Reading an antibody interface with the calponin-homology domain of nuclear anchorage protein 1

The target is this domain from Caenorhabditis elegans: KAQKNTFTRWINFHLEEHSSSGRIEDLFEDIRDGVLLCHLIEVLTGEALAVHKGRVSKRVHHIANLTTALTVLRRRGLELINNNAADIADGNPRIVLGLIWQIILHFQ

The starting binder is an antibody Fv: VH: QITLKESGPTLVKPTQTLTLTCTFSGFSGSFSRIAASWIRQPPGKALEWLASIIFPRLIFYNPSLKSRLTVTKDTSKNQVVLTMTNMDPVDTATYYCARNSEFYFDYWGQGTLVTVSS VL: DIQMTQSPSSLSTSVGDRVTITCRASQDIYNFLAWYQQKPGKAPKLLIYDASTLQSGVASRFSGSGSGTDFTFTISSLQPEDVATYFCQQGYYWPFTFGQGTKLEIK

Co-folded model of the target and the binder:
């Protein structure tokens, strides 16, 4: 059983608390635009994040959402040394799973 | 520097329950942010991952042993405890606790040899 | 479970030689691969993680490469203190699994 399945289940459990969020169906693809990650952070922190959600979805908007998410996480004290928005936007499995692991460890 | 130390019995009889404790010291920050694992090594054989505990309610068990394993984390004592039921001679191994660095194990205890014999 | 197969199972070579050990995963594990050193009577020590990243405090003669299913561990110039058994470990699939080990000795 892949680690991504376990983390998908954890993320979706929390996203159920978000009144306007979708769900992860394919973690490495669905996290790339940063929207669901921002929603997860809103649930975990209670902060509102400025998220680009329009029908037009471009890499610059994906990077903006991911940068917003990473900025909030770093402000909350997560050590995200090897995480950058570009790798998450590319759906890099190691970067994505490592990020989720750090989020789980920090907020639980 | 972080250190881990396993403690518990070194000899158990078949069908008995094994309880091992791993005590952490020398770490910085909160123990609640330390994820830990139990890994065993039968004499002359490969390492076998048993379980990982991230926080008290988030625990992952090796599916092949899940029905026999319980792991708990006590943040007030800086301890992680393994309980393994219905021990059998094939469970004879050195049992290690280790700290998870995400998907890998960056610090290990010295290990404790547990022999299961009549 | 993911099978991790190492080659060779043992190796005897001379101080100063280049050592190469391979590890093959039964399925694609991306770069979720670590290498450990275990000296007799001691716990494993993490040397390399994420296939090629050297753990802090580990000598630069150790290196790793590969992704997917095929991985290589290298000691550029063998030293006497490198006598040990070396294991790979995959961290992508549950349960985590280890290779059977490669025992390294000096002639």
């Amino acid at each position: 059983k892949a680690q991504k399945n376990t983390f998908t289940r954890w993320i979706n459990f929390h996203l159920e608390e978000h009144s306007s969020s979708g769900r992860i169906e394919d973690l490495f693809e669905d996290i790339r635009d940063g929207v669901l990650l921002c929603h997860l952070i809103e649930v975990l922190t209670g902060e509102a994040l400025a998220v680009h959600k329009g029908r037009v979805s471009k890499r610059v908007h994906h990077i903006a959402n991911l940068t917003t998410a990473l900025t909030v996480l770093r402000r909350r004290g997560l050590e995200l040394i090897n995480n950058n928005a570009a790798d998450i936007a590319d759906g890099n499995p190691r970067i994505v799973l490592g990020l989720i692991w750090q989020i789980i460890l920090h907020f639980q | 520097q972080i250190t881990l130390k396993e403690s518990g019995p070194t000899l158990v009889k078949p069908t008995q329950t094994l309880t091992l404790t791993c005590t952490f010291s020398g770490f910085s920050g909160s123990f609640s942010r330390i994820a830990a694992s139990w890994i065993r090594q039968p004499p002359g054989k490969a390492l076998e991952w048993l379980a990982s505990i991230i926080f008290p309610r988030l625990i992952f068990y090796n599916p092949s042993l899940k029905s026999r394993l319980t792991v708990t984390k006590d943040t007030s004592k800086n301890q992680v405890v393994l309980t393994m039921t219905n021990m059998d001679p094939v469970d004879t191994a050195t049992y290690y606790c280790a700290r998870n660095s995400e998907f890998y194990f960056d610090y290990w205890g010295q290990g404790t040899l547990v022999t299961v014999s009549s | 479970d993911i099978q991790m197969t190492q080659s060779p199972s043992s190796l005897s070579t001379s101080v100063g030689d280049r050592v190469t050990i391979t590890c093959r995963a039964s399925q694609d594990i991306y770069n979720f691969l670590a290498w450990y050193q275990q000296k007799p009577g001691k716990a494993p020590k993490l040397l390399i993680y994420d296939a090629s990243t050297l753990q802090s405090g580990v000598a630069s003669r150790f290196s790793g490469s590969g992704s997917g299913t095929d991985f290589t561990f290298t000691i550029s110039s063998l030293q006497p203190e490198d006598v040990a058994t070396y294991f790979c470990q995959q961290g992508y699939y549950w349960p985590f699994t280890f290779g059977q080990g490669t025992k390294l000795e000096i002639k």

The site is mostly helical. The heavy chain meets target T6, F7 and residues from R94 to Q108, while the light chain covers target K1 to Q3, P93, R94 and L97. Numbering is sequential along each chain. Every structure and outcome here is computed, and none is measured. Each mutant is built on the current lead, initially the starting binder, and its substitutions are carried forward only if it ranks higher.

1. Problem: What is the predicted binding consequence of heavy-chain F55T? Solution: Enhanced binding. This CDR-H2 position rests against target Q108 before and after. A small polar threonine may suit that glutamine better than a hydrophobic ring does. The mutant becomes the current lead.

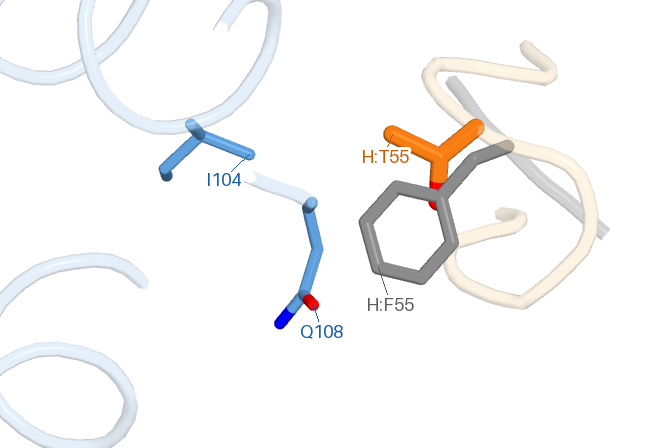
Heavy-chain F55T beside target I104 and Q108, with the old side chain gray, the new one orange and target residues blue. These views use one predicted model apiece and draw its polar contacts as dashes; a bond that most other predictions lack is treated as absent in the text.

2. Problem: Would light-chain F32W be expected to raise or lower binding relative to the current lead? Solution: Lower it sharply, most likely. The CDR-L1 phenylalanine lies against target P93, R94 and L97, and with tryptophan no reliable complex emerges. The larger ring may not fit.

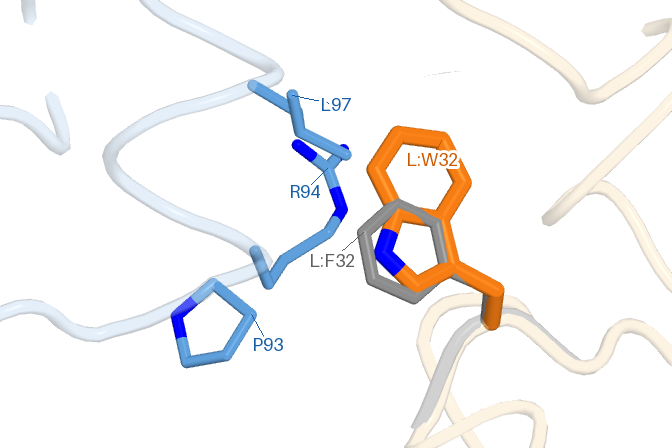
Light-chain F32W, laid onto the earlier pose, with target P93, R94 and L97.

3. Problem: Is the interaction likely to be reinforced by heavy-chain F103Y? Solution: No, it is predicted to weaken. In CDR-H3, F103 nestles among target Q3, F7, R94, L97, G98 and W101. The mutant docks differently, its tyrosine only grazing target E47, which suggests that the original pocket accommodates a hydroxyl poorly.

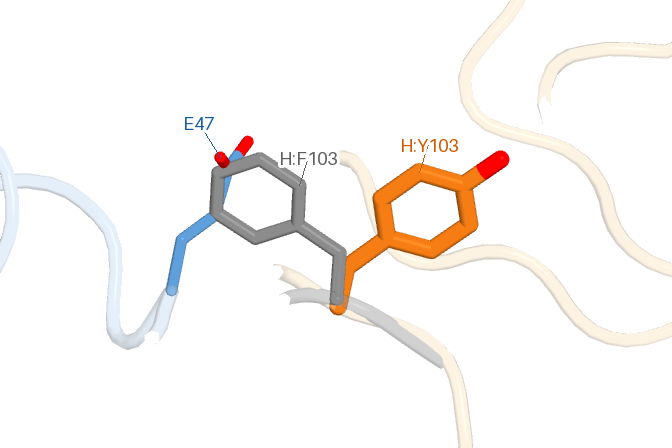
Heavy-chain F103Y near target E47, with the old binder laid onto the new pose.

4. Problem: Do heavy-chain A35I and F103I favour binding or disfavour it? Solution: They are predicted to disfavour it strongly. In the lead, A35 of CDR-H1 and F103 both touch target W101; the mutant cannot be placed with confidence. Crowding at 35 or loss of the ring at 103 could be responsible.

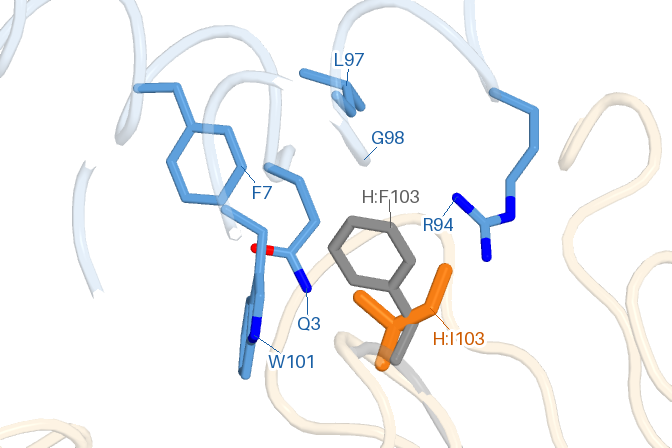
Heavy-chain F103I, laid onto the earlier pose, with target F7, L97 and W101.

5. Problem: What do light-chain Y92L and Y93I mean for binding? Solution: Greatly reduced predicted binding. These CDR-L3 tyrosines together cover target K1, A2 and L97, and without them the docking is uncertain. Branched side chains may replace the flat rings poorly, though neither substitution is tested separately.

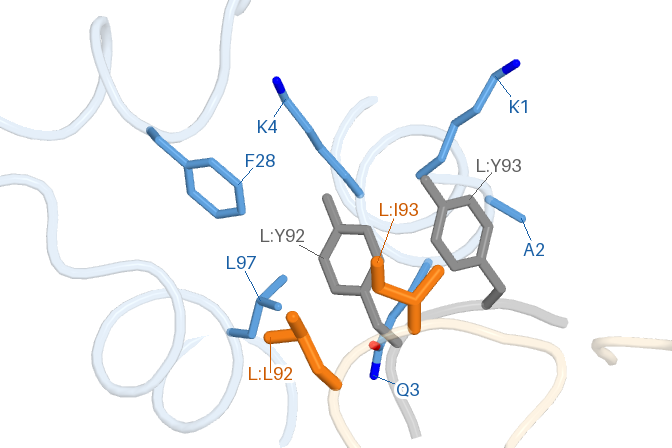
Light-chain Y92L and Y93I with target K1, A2, Q3 and L97.

6. Problem: Would heavy-chain F103T with light-chain F32I be expected to raise or lower binding? Solution: Lower it greatly, most likely. Both original rings press on target R94 and L97. No dependable pose remains, perhaps because that shared patch loses two partners at once.

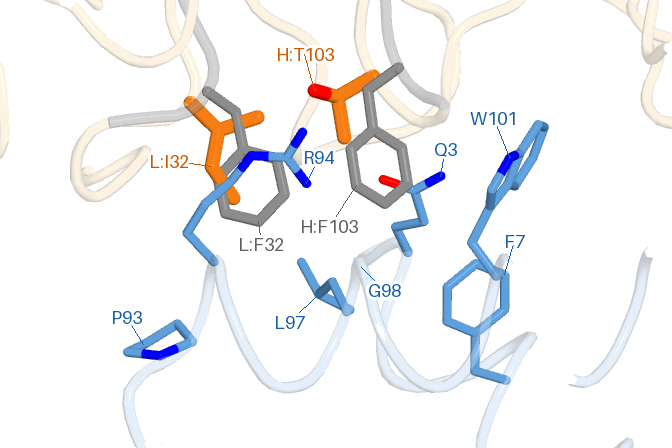
Heavy-chain F103T and light-chain F32I with target F7, P93, R94 and L97.

7. Problem: Is heavy-chain F103S likely to reinforce the interaction? Solution: No, it is predicted to undermine it severely. This substitution alone leaves the binder without a trustworthy placement. Serine is probably too small and polar to fill the space among target F7, L97 and W101.

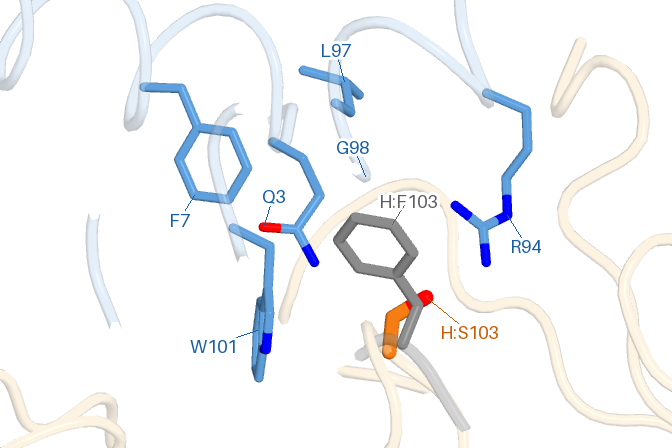
Heavy-chain F103S, laid onto the earlier pose, with target F7, L97 and W101.

8. Problem: Does light-chain W94R favour binding or disfavour it? Solution: It strongly disfavours predicted binding. The CDR-L3 tryptophan lies against target Q3, hydrogen-bonds to Q3 and T6, and pairs its backbone with that of K1. The mutant has no convincing pose, possibly because a flexible, charged side chain cannot support this arrangement.

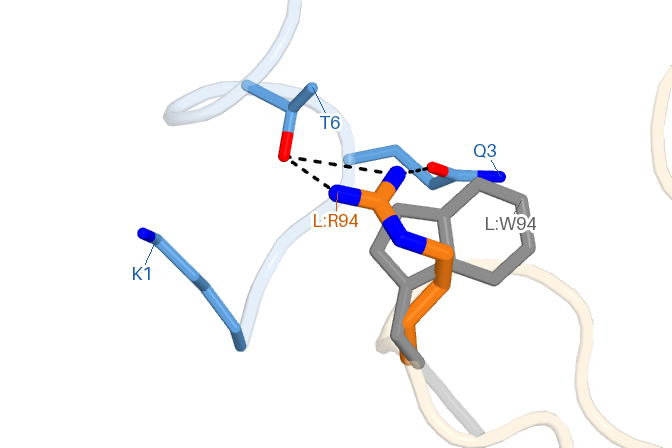
Light-chain W94R with target K1, Q3 and T6.

9. Problem: What is the binding consequence of heavy-chain T55Y with F103D? Solution: Much weaker predicted binding. The lead's contacts with target Q108 and the hydrophobic pocket give way to an uncertain complex. Burying aspartate is a plausible cost, but the tyrosine's share is unknown.

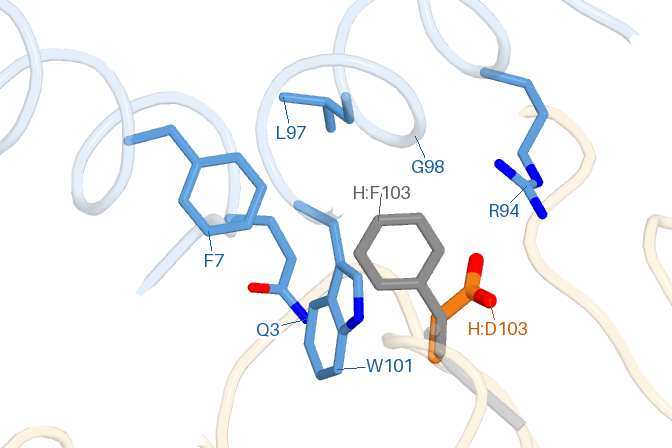
Heavy-chain F103D, laid onto the earlier pose, with target F7, R94 and L97.

10. Problem: Relative to the current lead, would light-chain Y92R be expected to raise or lower binding? Solution: Lower it, most likely. Arginine keeps a backbone hydrogen bond to target Q3 but gives up the packing against A2 and L97. Light-chain W94 also loses its hydrogen bonds to target Q3 and T6. New contacts with target N92, I104 and H106 apparently do not compensate.

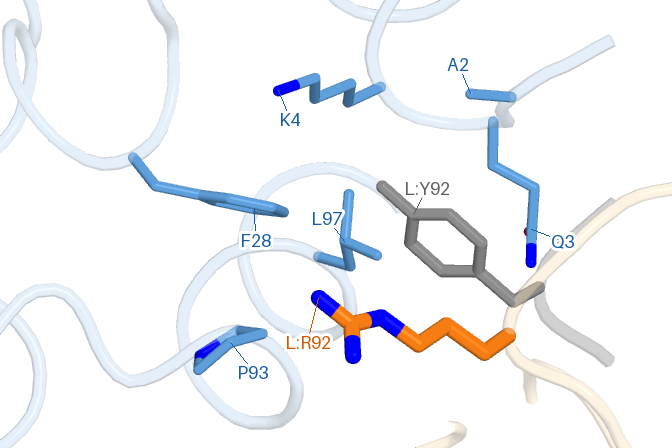
Light-chain Y92R with target A2, Q3 and L97.

11. Problem: Is the interaction likely to be reinforced by light-chain Y93K? Solution: No, it is expected to be badly undermined. Tyrosine rests on target K1 and A2, whereas lysine yields no reliable docking. Lost ring packing and a positive charge near target K1 may both matter.

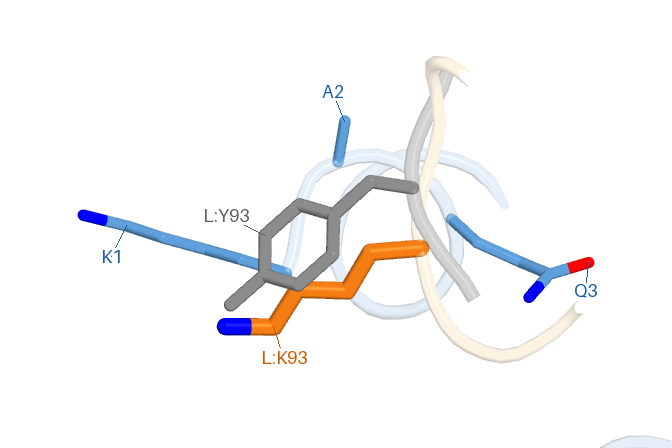
Light-chain Y93K with target K1, A2 and Q3.

12. Problem: Does heavy-chain N100F with light-chain F96M favour binding or disfavour it? Solution: It favours predicted binding. Heavy-chain position 100, in CDR-H3, stays against target W101, where an aromatic ring may pack better than an amide. Light-chain position 96, in CDR-L3, loses steady contact with target Q3. Meanwhile, heavy-chain S32 gains a backbone hydrogen bond to target Q108, and heavy-chain R33 settles against target H106. Neither substitution can be credited alone, and both join heavy-chain F55T in the current lead.

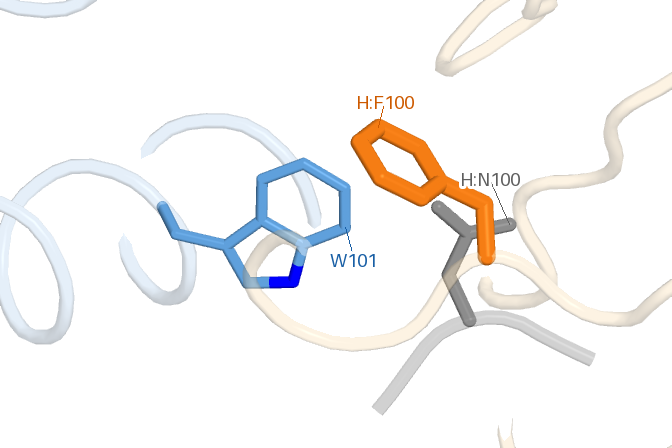
Heavy-chain N100F with target W101.

13. Problem: What does heavy-chain S101D do to binding? Solution: It reduces predicted binding. Either residue at this CDR-H3 position only brushes target W101. However, heavy-chain E102 trades its salt bridge to target R94 and hydrogen bond to target Q102 for contacts with Q3, F7 and L97, and heavy-chain F103 loses target F7. The adjacent negative charges may rearrange the loop.

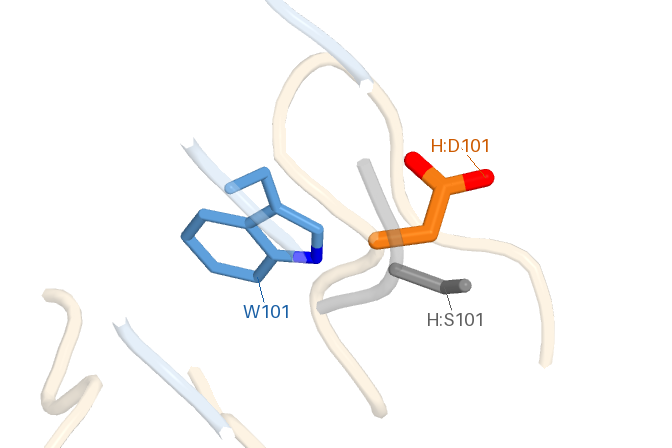
Heavy-chain S101D with target W101.

14. Problem: Would heavy-chain F60M with S101D be expected to raise or lower binding? Solution: Lower it, most likely. In CDR-H2, packing against target T6 fades to glancing contact with T6 and R9. The hydrogen bond to target Q102 is lost again, as is the heavy-chain F103 contact with target F7. Since S101D is unfavourable alone, the methionine's effect is unclear.

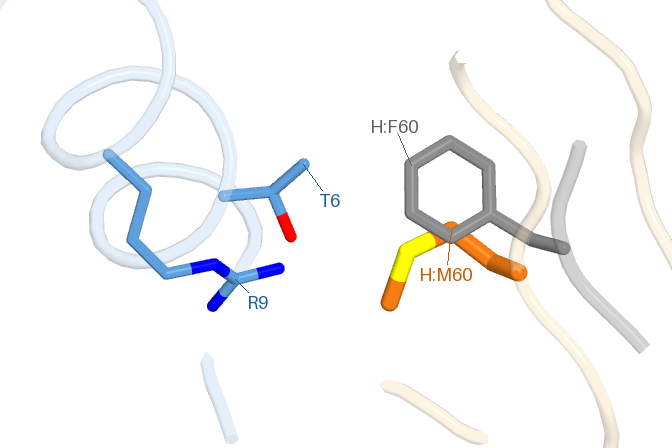
Heavy-chain F60M with target T6 and R9.

15. Problem: Are heavy-chain S32N and R33F likely to reinforce the interaction? Solution: No, they are predicted to undermine it. The new CDR-H1 ring lies against target L105 and H106, and the asparagine skims L105, but hydrogen bonds to target H106 and Q108 disappear. Polar contacts seem worth more here than extra packing.

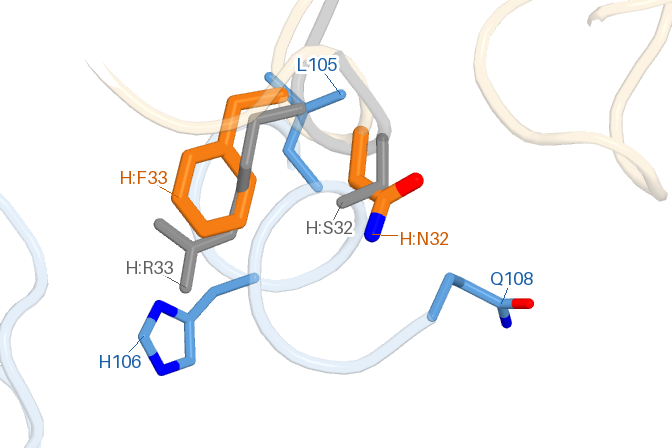
Heavy-chain S32N and R33F with target L105, H106 and Q108.

16. Problem: Do light-chain I29V and N31S favour binding or disfavour it? Solution: They disfavour predicted binding. Before and after, CDR-L1 position 29 has no stable target contact and position 31 scarcely reaches target R94. The contacts do not explain this result.

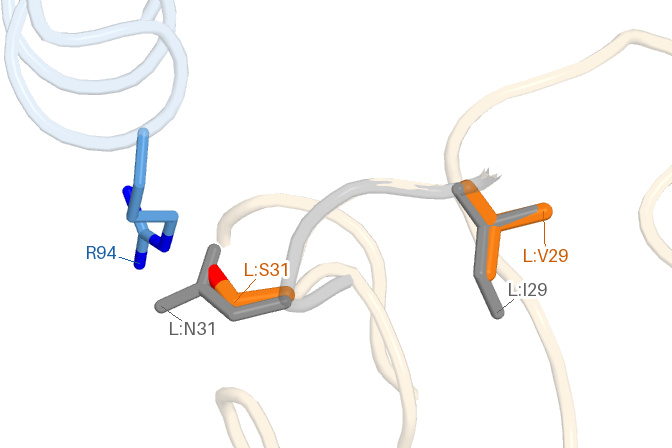
Light-chain I29V and N31S with target R94.

17. Problem: What is the binding consequence of heavy-chain E102Q? Solution: Greatly reduced predicted binding. Glutamine still rests on target W101, but the salt bridge to target R94 becomes a hydrogen bond, and the bond to target Q102 vanishes. Some CDR-H1 contacts with target H106 and Q108 go too. Since the side chains are similar in size, the missing charge is the likely cause.

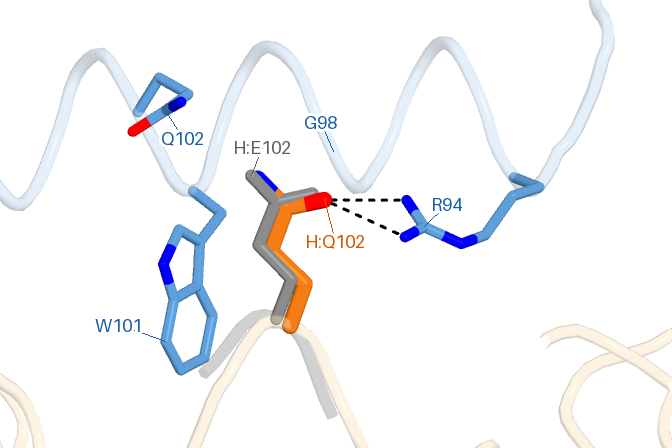
Heavy-chain E102Q with target R94, G98, W101 and Q102.

18. Problem: Would heavy-chain E102Q with light-chain G91A be expected to raise or lower binding? Solution: Lower it sharply, most likely. Alanine keeps the backbone hydrogen bond from CDR-L3 to target Q3, though light-chain W94 loses its own bond to Q3. The heavy-chain salt bridge to target R94 is again absent, and E102Q alone could account for the drop.

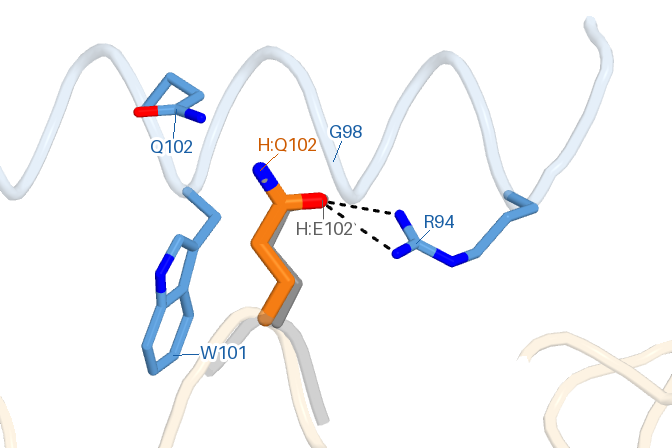
Heavy-chain E102Q in the double mutant, with target R94, G98, W101 and Q102.

The best design overall carries heavy-chain F55T and N100F with light-chain F96M. It ranks far above the start and has a confidently predicted interface.

Its sequence is: VH: QITLKESGPTLVKPTQTLTLTCTFSGFSGSFSRIAASWIRQPPGKALEWLASIITPRLIFYNPSLKSRLTVTKDTSKNQVVLTMTNMDPVDTATYYCARFSEFYFDYWGQGTLVTVSS VL: DIQMTQSPSSLSTSVGDRVTITCRASQDIYNFLAWYQQKPGKAPKLLIYDASTLQSGVASRFSGSGSGTDFTFTISSLQPEDVATYFCQQGYYWPMTFGQGTKLEIK

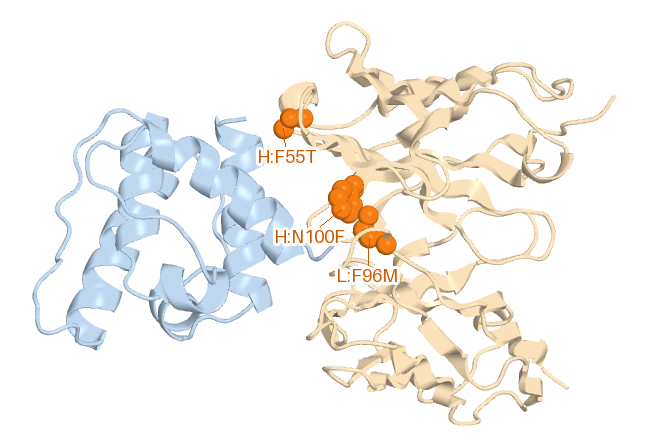
The final complex, with the target pale blue, the binder pale orange and side chains that differ from the start as orange spheres.

For this target, the predictions favour an aromatic core with a negative charge beside it. Phenylalanines at heavy-chain 103 and light-chain 32 cover target F7, P93, R94 and L97, while heavy-chain E102 and light-chain D50 form salt bridges with target R94. Light-chain Y92, Y93 and W94 hold the target's first residues through packing and hydrogen bonds. Around these, the predictions prefer a small polar threonine at heavy-chain 55, hydrogen-bonding residues at heavy-chain 32 and 33, and heavy-chain F100 paired with light-chain M96.

They argue against replacing heavy-chain F103, even with tyrosine, and against enlarging light-chain F32. They also disfavour positive charges at light-chain 92 to 94, aspartate at heavy-chain 101, and removing the charge of heavy-chain E102.